# Nanobody mutations against cellulose synthase from Rhodoferax koreense

Target, cellulose synthase (possibly a single domain): MQSLIQIFKLDEVKKGIAKKTGNPYEIHTAQAALIDENGQIDTVGVLDIPPALREKVQPGLYAGSFAMKTNFQSGRIESVLTGLVPHVVRAAPPAPSTPAAKA

Starting nanobody, numbered sequentially along the chain: QVQLVESGGGLVQAGGSLRLSCAASGFTISSYAAWWYRQAPGKEREWVAAINSADDSTWYADSVKGRFTISRDNAKNTVYLQMNSLKPEDTAVYYCNVFRLDSSGEVSFYWGQGTQVTVSA

A model of the two together, with the target as the first chain:
């Protein structure tokens, strides 16, 4: 089952200093919708974007990969985005399949 | 030919209301999820509202929740955005977008050209 993600916008990066280590950290999020295999909106919300992926991300449609990982600070198992592949959008399919775009 | 056209924008005083329409021609909007976005001058485009095709479930950005309502009228092939209690910060060009995944796995994805909403103090 492929997970589609519509990214609306990247949020402003939040930066801080970890109290225990003094190390800087950054929080990267996006406003996004998760779309099911039938093209219906499953949910809309805030998606954590791994910093390694942020530089490649802009608003658009993606195929997303997730893995279950332990959050080091809370100890909770959570779903973490691990990959984003731009979904090739053929909104102008071969002209005959849509009444006007065909032309 | 395929078109998605927004209308209903204009100038309105703060506290007022507008109803935006997003009319589809050349295709049937009933099988599409629909979205409203807006973009103010000098700012990034912002998602506003969404409506599913199957069950008409709706979602709203926090900034408009309680004031805006997205709806659809499949008989008129149109999606609406009712905007109440408008504020100057709602001033933007509003865009309609529709999305569908067909049985072959192909995405159909259309944007309108936008309609200007200006809210004066």
């Amino acid at each position: 089952m492929q997970s589609l993600i519509q990214i609306f916008k990247l949020d402003e990066v939040k930066k801080g200093i970890a109290k225990k280590t003094g190390n800087p950290y950054e929080i990267h999020t996006a406003q996004a919708a998760l779309i099911d295999e039938n093209g219906q909106i499953d949910t809309v919300g805030v998606l954590d974007i791994p910093p390694a992926l942020r530089e490649k991300v802009q608003p658009g449609l993606y195929a997303g990969s997730f893995a279950m990982k332990t959050n080091f600070q809370s100890g909770r198992i959570e779903s973490v985005l691990t990959g984003l592949v731009p979904h090739v959008v053929r909104a102008a399919p071969p002209a005959p399949s849509t009444p006007a775009a065909k032309a | 030919q395929v078109q998605l056209v927004e209308s209903g924008g204009g100038l309105v005083q703060a506290g007022g209301s507008l109803r935006l329409s997003c009319a589809a021609s050349g295709f049937t909007i009933s099988s599409y999820a629909a979205w409203w976005y807006r973009q103010a001058p000098g700012k990034e485009r912002e998602w506003v509202a969404a409506i599913n095709s199957a069950d008409d479930s709706t979602w709203y950005a926090d900034s408009v929740k309680g004031r805006f309502t997205i709806s659809r009228d499949n008989a008129k092939n149109t999606v609406y955005l009712q905007m109440n209690s408008l504020k100057p910060e709602d001033t933007a060009v509003y865009y309609c977008n529709v999305f569908r995944l067909d049985s072959s796995g192909e995405v159909s994805f259309y944007w309108g050209q936008g309609t200007q909403v200006t809210v004066s103090a």

All structures and binding effects here are model predictions, and experiments might show otherwise.

1. The first trial mutates the binder's asparagine 52 to leucine, alanine 54 to serine and phenylalanine 109 to asparagine. In CDR2, Asn52 hydrogen-bonds to the target's Ile41 backbone and Ala54 to its Gln40, while Phe109 in CDR3 lies against target Val89. Set against its parent, the starting design, the variant is a weaker predicted binder. No reliable pose emerges, but leucine cannot form the Asn52 side chain's hydrogen bond, a possible cause.

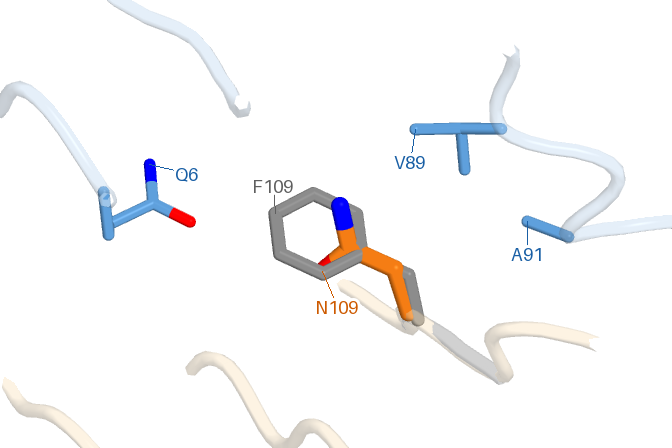
Phenylalanine 109 to asparagine, overlaid on the parent's pose, with the old side chain gray, the new one orange and target Gln6, Val89 and Ala91 blue. Here and below, any dashes link polar atoms that lie close in one sampled model; the discussion ignores those that don't recur across predictions.

2. Serine 53 changes to arginine, valine 107 to aspartate and tyrosine 110 to serine. Ser53 hydrogen-bonds to target Gln40, Val107 rests on target Leu61 and His87, and Tyr110 has no stable contact. The mutant is expected to bind less avidly than the parent. Its placement is uncertain, though a charge beside the target's leucine is plausibly costly.

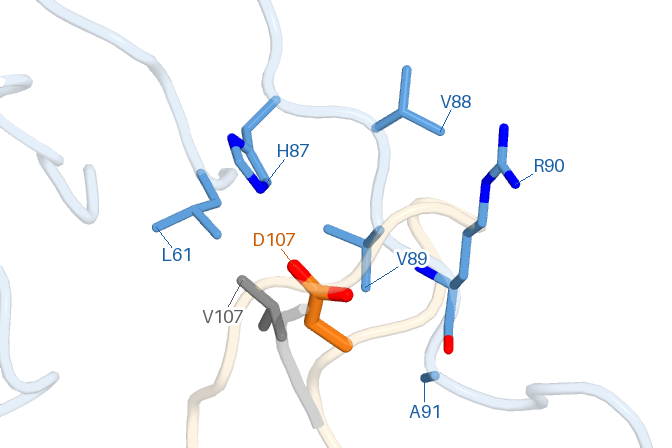
Valine 107 to aspartate, overlaid on the parent's pose, with target Leu61, His87 and Val89.

3. This trial combines phenylalanine 27 to tryptophan, phenylalanine 99 to tyrosine and glutamate 106 to proline. Phe99 covers target Ile35, Gly39 and Leu61, Glu106 grazes target Arg90, and Phe27 has no regular partner. Together the mutations weaken the predicted interaction. The model gives no dependable complex; a hydroxyl on a nonpolar patch or a stiffened CDR3 could be responsible.

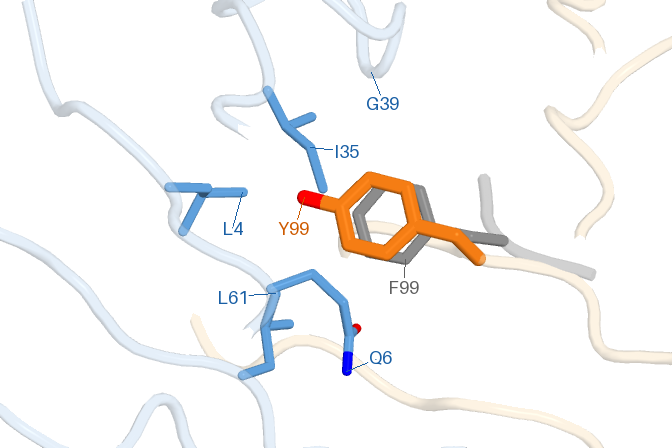
Phenylalanine 99 to tyrosine, overlaid on the parent's pose, with target Ile35, Gly39 and Leu61.

4. Phenylalanine 109, which contacts target Val89, is mutated to arginine. With this mutation, predicted affinity climbs sharply, and the variant becomes the parent. Arg109 keeps the Val89 contact and hydrogen-bonds to target Gln6; the pose shifts, and the binder's Trp35 gains contact with the target's Ile35. Arginine probably suits the site because its long stem packs while its tip reaches a polar partner.

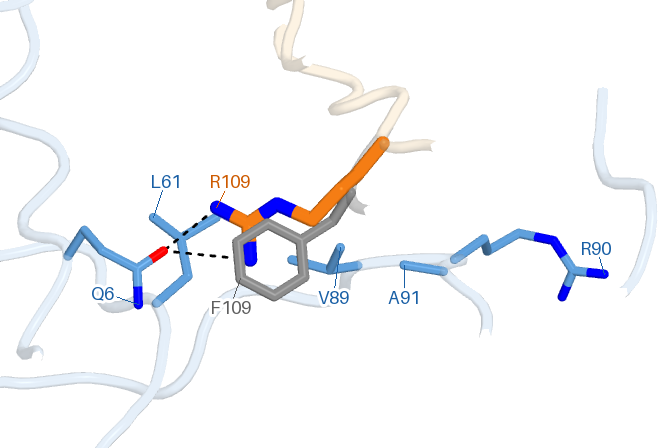
Phenylalanine 109 to arginine, with target Gln6, Val89 and Arg90.

5. The mutations are alanine 33 to valine, tryptophan 59 to tyrosine and serine 108 to threonine. The binder's Ala33, in CDR1, now only brushes target Gly39, Trp59 lies on target Ile41 and Val44, and Ser108 has no stable contact. The variant is a stronger predicted binder than the parent and replaces it. Val33 packs against target Gln40 and Ile41, and Tyr59 keeps the tryptophan's contacts while hydrogen-bonding to the Ile41 backbone. Thr108 just reaches target Arg90, and Leu101 leaves target Glu37. A closer fit around Ile41 may explain the gain, though no mutation is isolated.

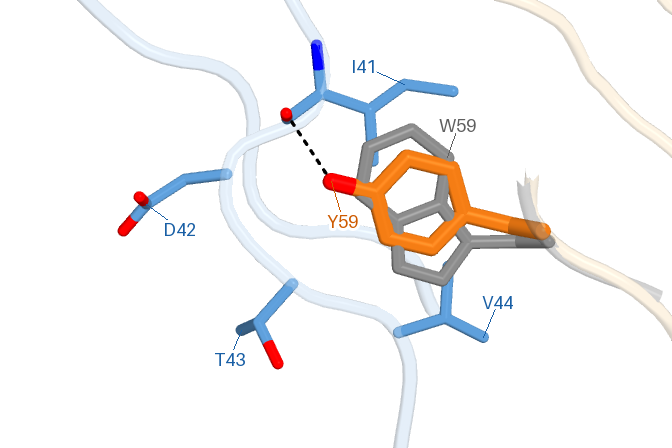
Tryptophan 59 to tyrosine, with target Ile41 and Val44.

6. In CDR3, aspartate 102 and glutamate 106 each change to tryptophan, and tyrosine 110 to isoleucine. Asp102 has no lasting contact, Glu106 grazes target Arg90, and Tyr110 now rests on target Ala92. The mutant is expected to bind more avidly and becomes the parent. Both tryptophans lie against target Pro93 and Pro94, and Trp106 also contacts Arg90. Trp106 and Thr108 hydrogen-bond to the target's Ala92 backbone, while Ile110 makes little contact and Gly105 loses a bond to target His87. Aromatic rings pack well on proline, which probably contributes to the combined gain.

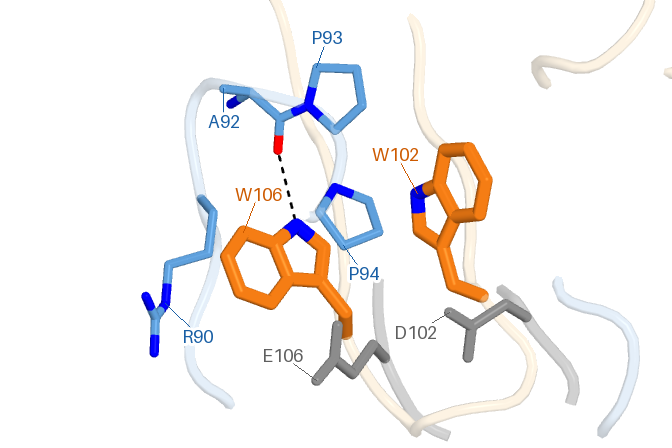
Glutamate 106 and aspartate 102 to tryptophan, with target Arg90, Ala92, Pro93 and Pro94.

7. Asparagine 52 becomes threonine, phenylalanine 99 tryptophan and valine 107 leucine. Asn52 bonds to target Ile41 and Phe99 covers target Ile35, Gly39 and Leu61. Val107 touches target Leu61, His87 and Val89, and its backbone pairs with that of Arg90. The combination greatly weakens the predicted interaction. No credible pose results; threonine may be too short for the bond, or the larger residues may crowd the surface around Leu61.

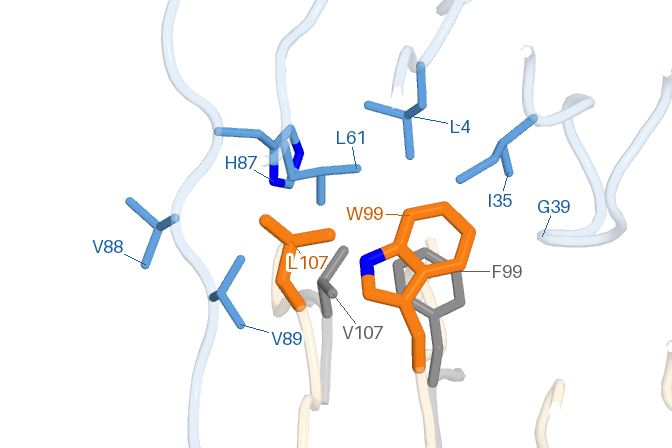
Phenylalanine 99 to tryptophan and valine 107 to leucine, overlaid on the parent's pose, with target Ile35, Leu61 and His87.

8. The trial mutates tyrosine 32 to proline, leucine 101 to serine and valine 107 to isoleucine. Tyr32 skims target Pro93, Leu101 contacts target Leu4 and Gly39, and Val107 sits on target Leu61, His87 and Val89. With these mutations, predicted affinity falls steeply. The model cannot place the binder reliably. Serine offers less nonpolar surface and proline may distort CDR1, but the effects are not separable.

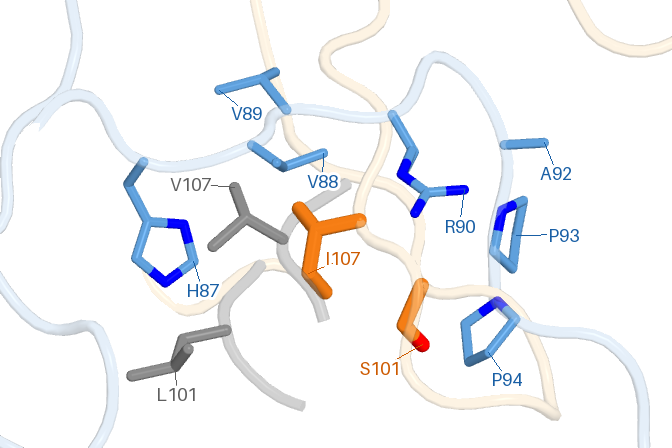
Valine 107 to isoleucine and leucine 101 to serine, overlaid on the parent's pose, with target His87, Val89 and Arg90.

9. Asparagine 52, which lies against target Gln40 and Ile41 and bonds to the Ile41 backbone, changes to aspartate. The variant is a much weaker predicted binder than the parent. Asp52 hardly reaches either residue, and Trp106 and Arg109 lose their contacts with target Pro93 and Val89, respectively. Aspartate has nearly the same shape but is charged and lacks the amide donor, which suggests that this hydrogen bond anchors the interface.

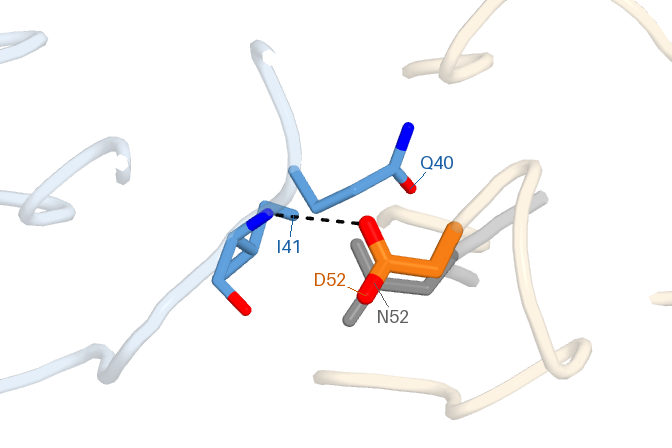
Asparagine 52 to aspartate, with target Gln40 and Ile41.

10. Glycine 105, in slight contact with target His87, is mutated to aspartate. The mutant is expected to bind about as well as the parent, which is retained. The backbones of Asp105 and Ser104 bond to target Arg90 and His87, respectively, while Val107 loses target Val89. These changes may offset one another.

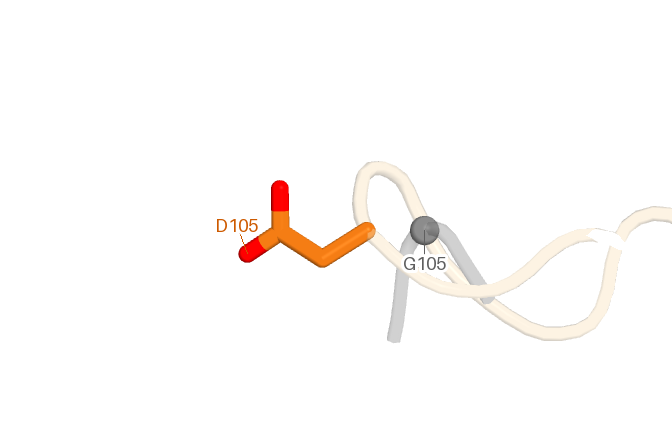
Glycine 105 to aspartate, with no target residue close enough to draw.

11. The mutations are asparagine 52 to lysine, tyrosine 59 to serine and arginine 109 to glutamate. Asn52 and Tyr59 bond to the target's Ile41 backbone, and Arg109 to target Gln6. Together they severely weaken the predicted interaction. No trustworthy pose is found, plausibly because hydrogen bonds are disturbed in both CDR2 and CDR3.

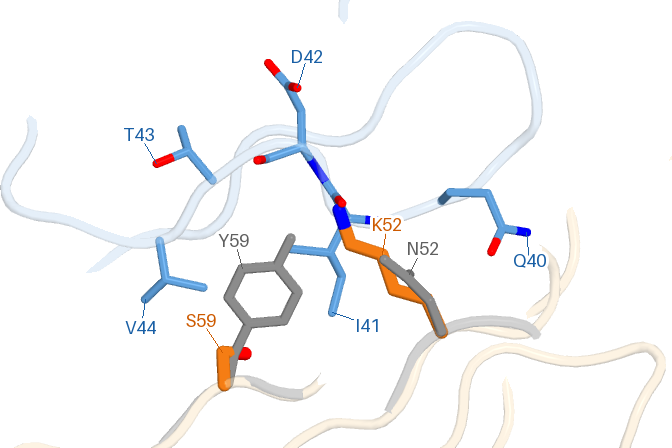
Asparagine 52 to lysine and tyrosine 59 to serine, overlaid on the parent's pose, with target Gln40, Ile41 and Val44.

12. Alanine 54, which touches target Gln40 and bonds to it through the backbone, changes to leucine. With this mutation, predicted affinity is roughly preserved, and the parent stays. Leu54 makes the same contacts, probably because a backbone bond depends little on the side chain.

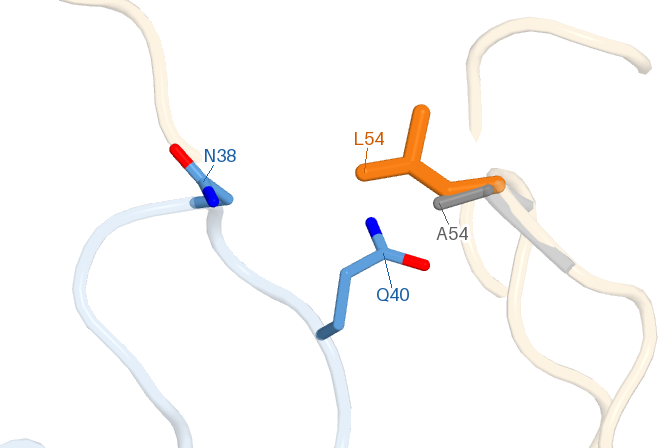
Alanine 54 to leucine, with target Asn38 and Gln40.

13. Tyrosine 32 becomes threonine, tyrosine 59 isoleucine and arginine 109 lysine. Tyr32 grazes target Pro93, Tyr59 contacts target Ile41 and Val44, and Arg109 engages target Gln6, Val89 and Arg90. Set against the parent, the variant is a far weaker predicted binder. Its pose is unresolved. Lysine keeps the charge but may not reproduce arginine's hydrogen bonding, although either tyrosine mutation could also matter.

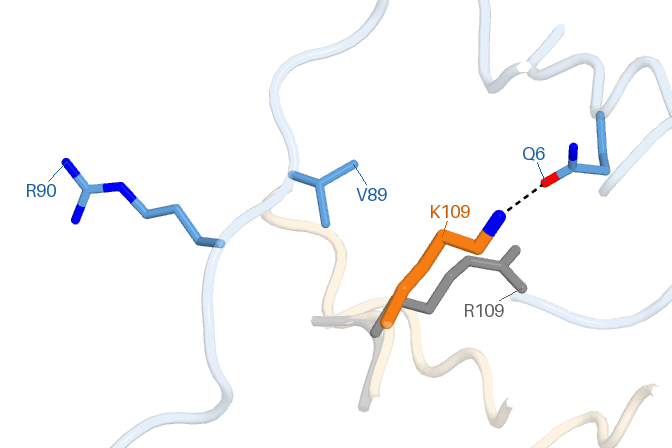
Arginine 109 to lysine, with target Gln6, Val89 and Arg90.

14. This trial combines serine 53 to tyrosine, phenylalanine 99 to tyrosine and leucine 101 to asparagine. Ser53 bonds to target Gln40, Phe99 covers target Ile35, Gly39 and Leu61, and Leu101 touches target Leu4 and Gly39. The mutant is expected to bind much less avidly. In a shifted pose, Tyr99 keeps the phenylalanine's contacts, and Tyr53 and Asn101 bond to the target backbone at Asn38 and Asp36. However, position 53 loses its Gln40 bonds, position 101 its Leu4 contact and Tyr59 its Ile41 bond. The new bonds apparently do not compensate.

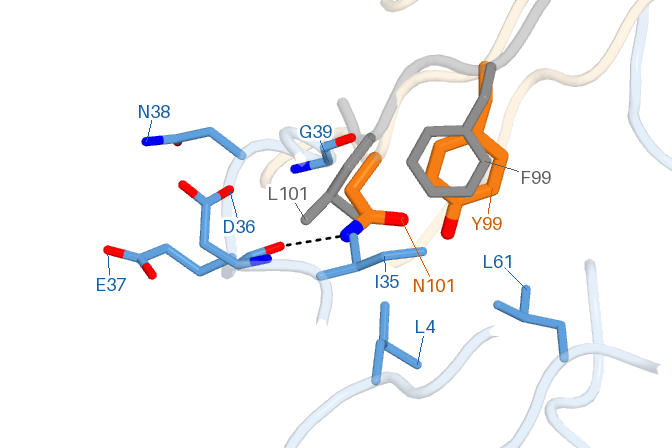
Leucine 101 to asparagine and phenylalanine 99 to tyrosine, with target Leu4, Ile35, Asp36 and Leu61.

15. Serine 53 changes to glycine, glycine 105 to aspartate and threonine 108 to leucine. Ser53 bonds to target Gln40, Gly105 brushes target His87, and Thr108 bonds to the target's Ala92 backbone. The combination weakens the predicted interaction. Gly53 keeps only its backbone bond, and Leu108 packs along target Ala91 to Pro93, but neither it nor Trp106 bonds to Ala92. Since Asp105 alone is about neutral, the missing hydroxyls are the likelier cause.

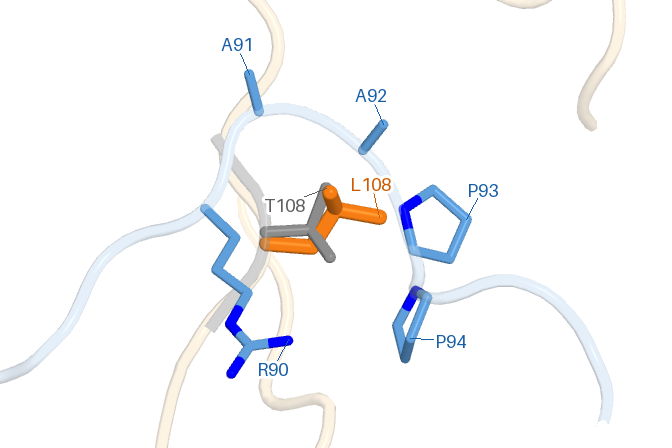
Threonine 108 to leucine, with target Ala91, Ala92 and Pro93.

16. The mutations are alanine 50 to isoleucine, phenylalanine 99 to aspartate and arginine 109 to asparagine. Ala50 just reaches target Ile41, Phe99 covers target Ile35 and Leu61, and Arg109 spans target Gln6 and Val89. With these mutations, predicted affinity drops sharply. There is no reliable pose, but a carboxylate should suit the nonpolar patch poorly, and asparagine lacks arginine's reach.

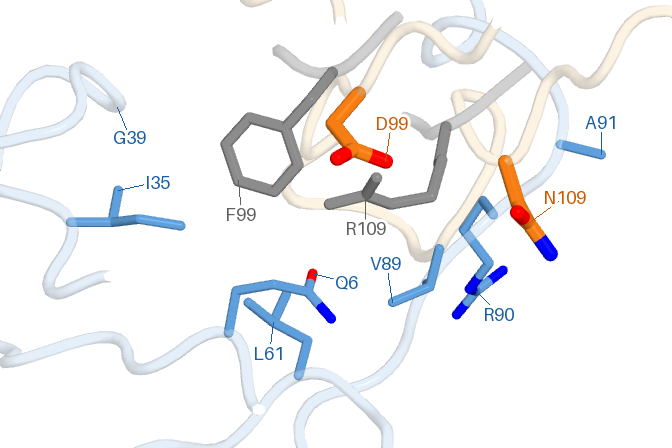
Phenylalanine 99 to aspartate and arginine 109 to asparagine, overlaid on the parent's pose, with target Gln6, Ile35, Leu61 and Val89.

17. Alanine 54, bonded through its backbone to target Gln40, is mutated to histidine. The variant is predicted to be roughly equivalent to the parent, which is kept. His54 retains the Gln40 contacts, again suggesting that the side chain matters little here.

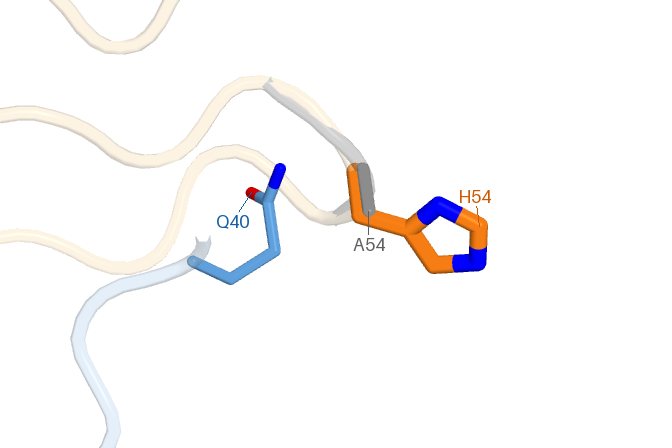
Alanine 54 to histidine, with target Gln40.

18. Tyrosine 59, which lies on target Ile41 and Val44 and bonds to the Ile41 backbone, changes to lysine. The mutant is expected to bind much as the parent does and is not adopted. Lys59 loses the bond but keeps both packing contacts, presumably through its methylene chain. The bond therefore seems dispensable.

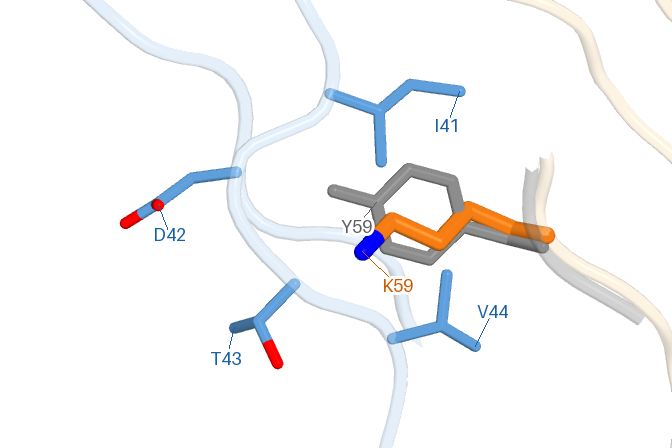
Tyrosine 59 to lysine, with target Ile41 and Val44.

19. The binder's tryptophan 35 becomes valine, glycine 105 phenylalanine and valine 107 isoleucine. Trp35 contacts the target's Gln6, Phe8, Ala33, Ile35 and Ile41; Gly105 grazes target His87, and Val107 rests on target Leu61, His87 and Val89. The combination greatly weakens the predicted interaction. Val35 only skims Phe8, and Phe99 loses target Gly39 and Leu61, although Glu46 gains a salt bridge to target Lys9. Phe105 makes little contact and Ile107 keeps most of the valine's, so removal of the large central ring is the most likely cause.

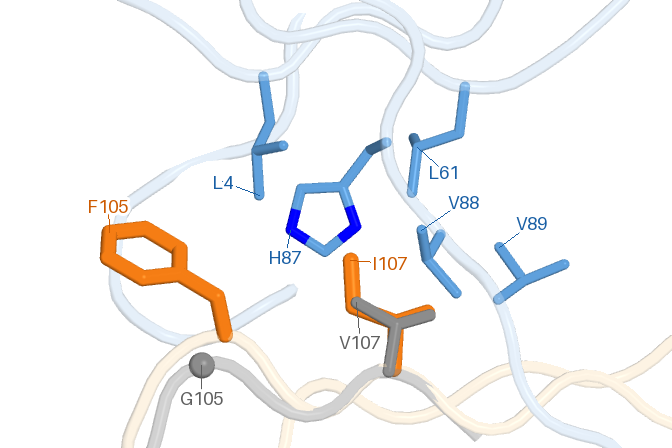
Valine 107 to isoleucine and glycine 105 to phenylalanine, with target Leu4, Leu61 and His87.

The best design is the trial 6 variant, which carries the mutations of trials 4, 5 and 6. It has a confidently modelled interface and is predicted to bind far more strongly than the starting nanobody.

Final sequence: QVQLVESGGGLVQAGGSLRLSCAASGFTISSYVAWWYRQAPGKEREWVAAINSADDSTYYADSVKGRFTISRDNAKNTVYLQMNSLKPEDTAVYYCNVFRLWSSGWVTRIWGQGTQVTVSA

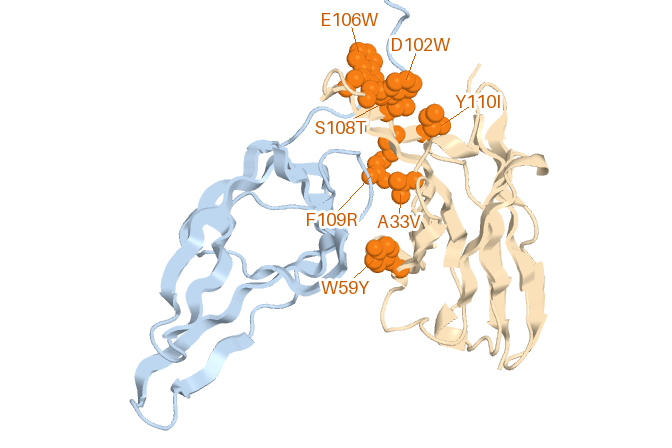
The final complex, with the target pale blue, the binder pale orange and side chains that differ from the start as orange spheres.

The predictions favor a binder that covers the target's nonpolar strand residues and hydrogen-bonds to the adjoining loops. The binder's Trp35, Tyr37 and Trp47 lie against target Phe8, and Phe99, Leu101 and Val107 cover the surface around target Leu4, Ile35 and Leu61. At the target's Gln40 and Ile41, the favored residues are a neutral amide at binder position 52, probably a small hydroxyl at 53, and side chains able to pack at 33 and 59. Arginine at 109 joins target Gln6 and Val89. Tryptophans at 102 and 106, with threonine at 108, suit the target's tail from Arg90 to Pro94.

Positions 54, 59 and 105 tolerate the single mutations tried, without clear gain. The plainest change to avoid is aspartate at 52. On evidence from combined mutations only, the predictions also disfavor shrinking Trp35, replacing Arg109, and putting polar or charged side chains at 99, 101 or 107.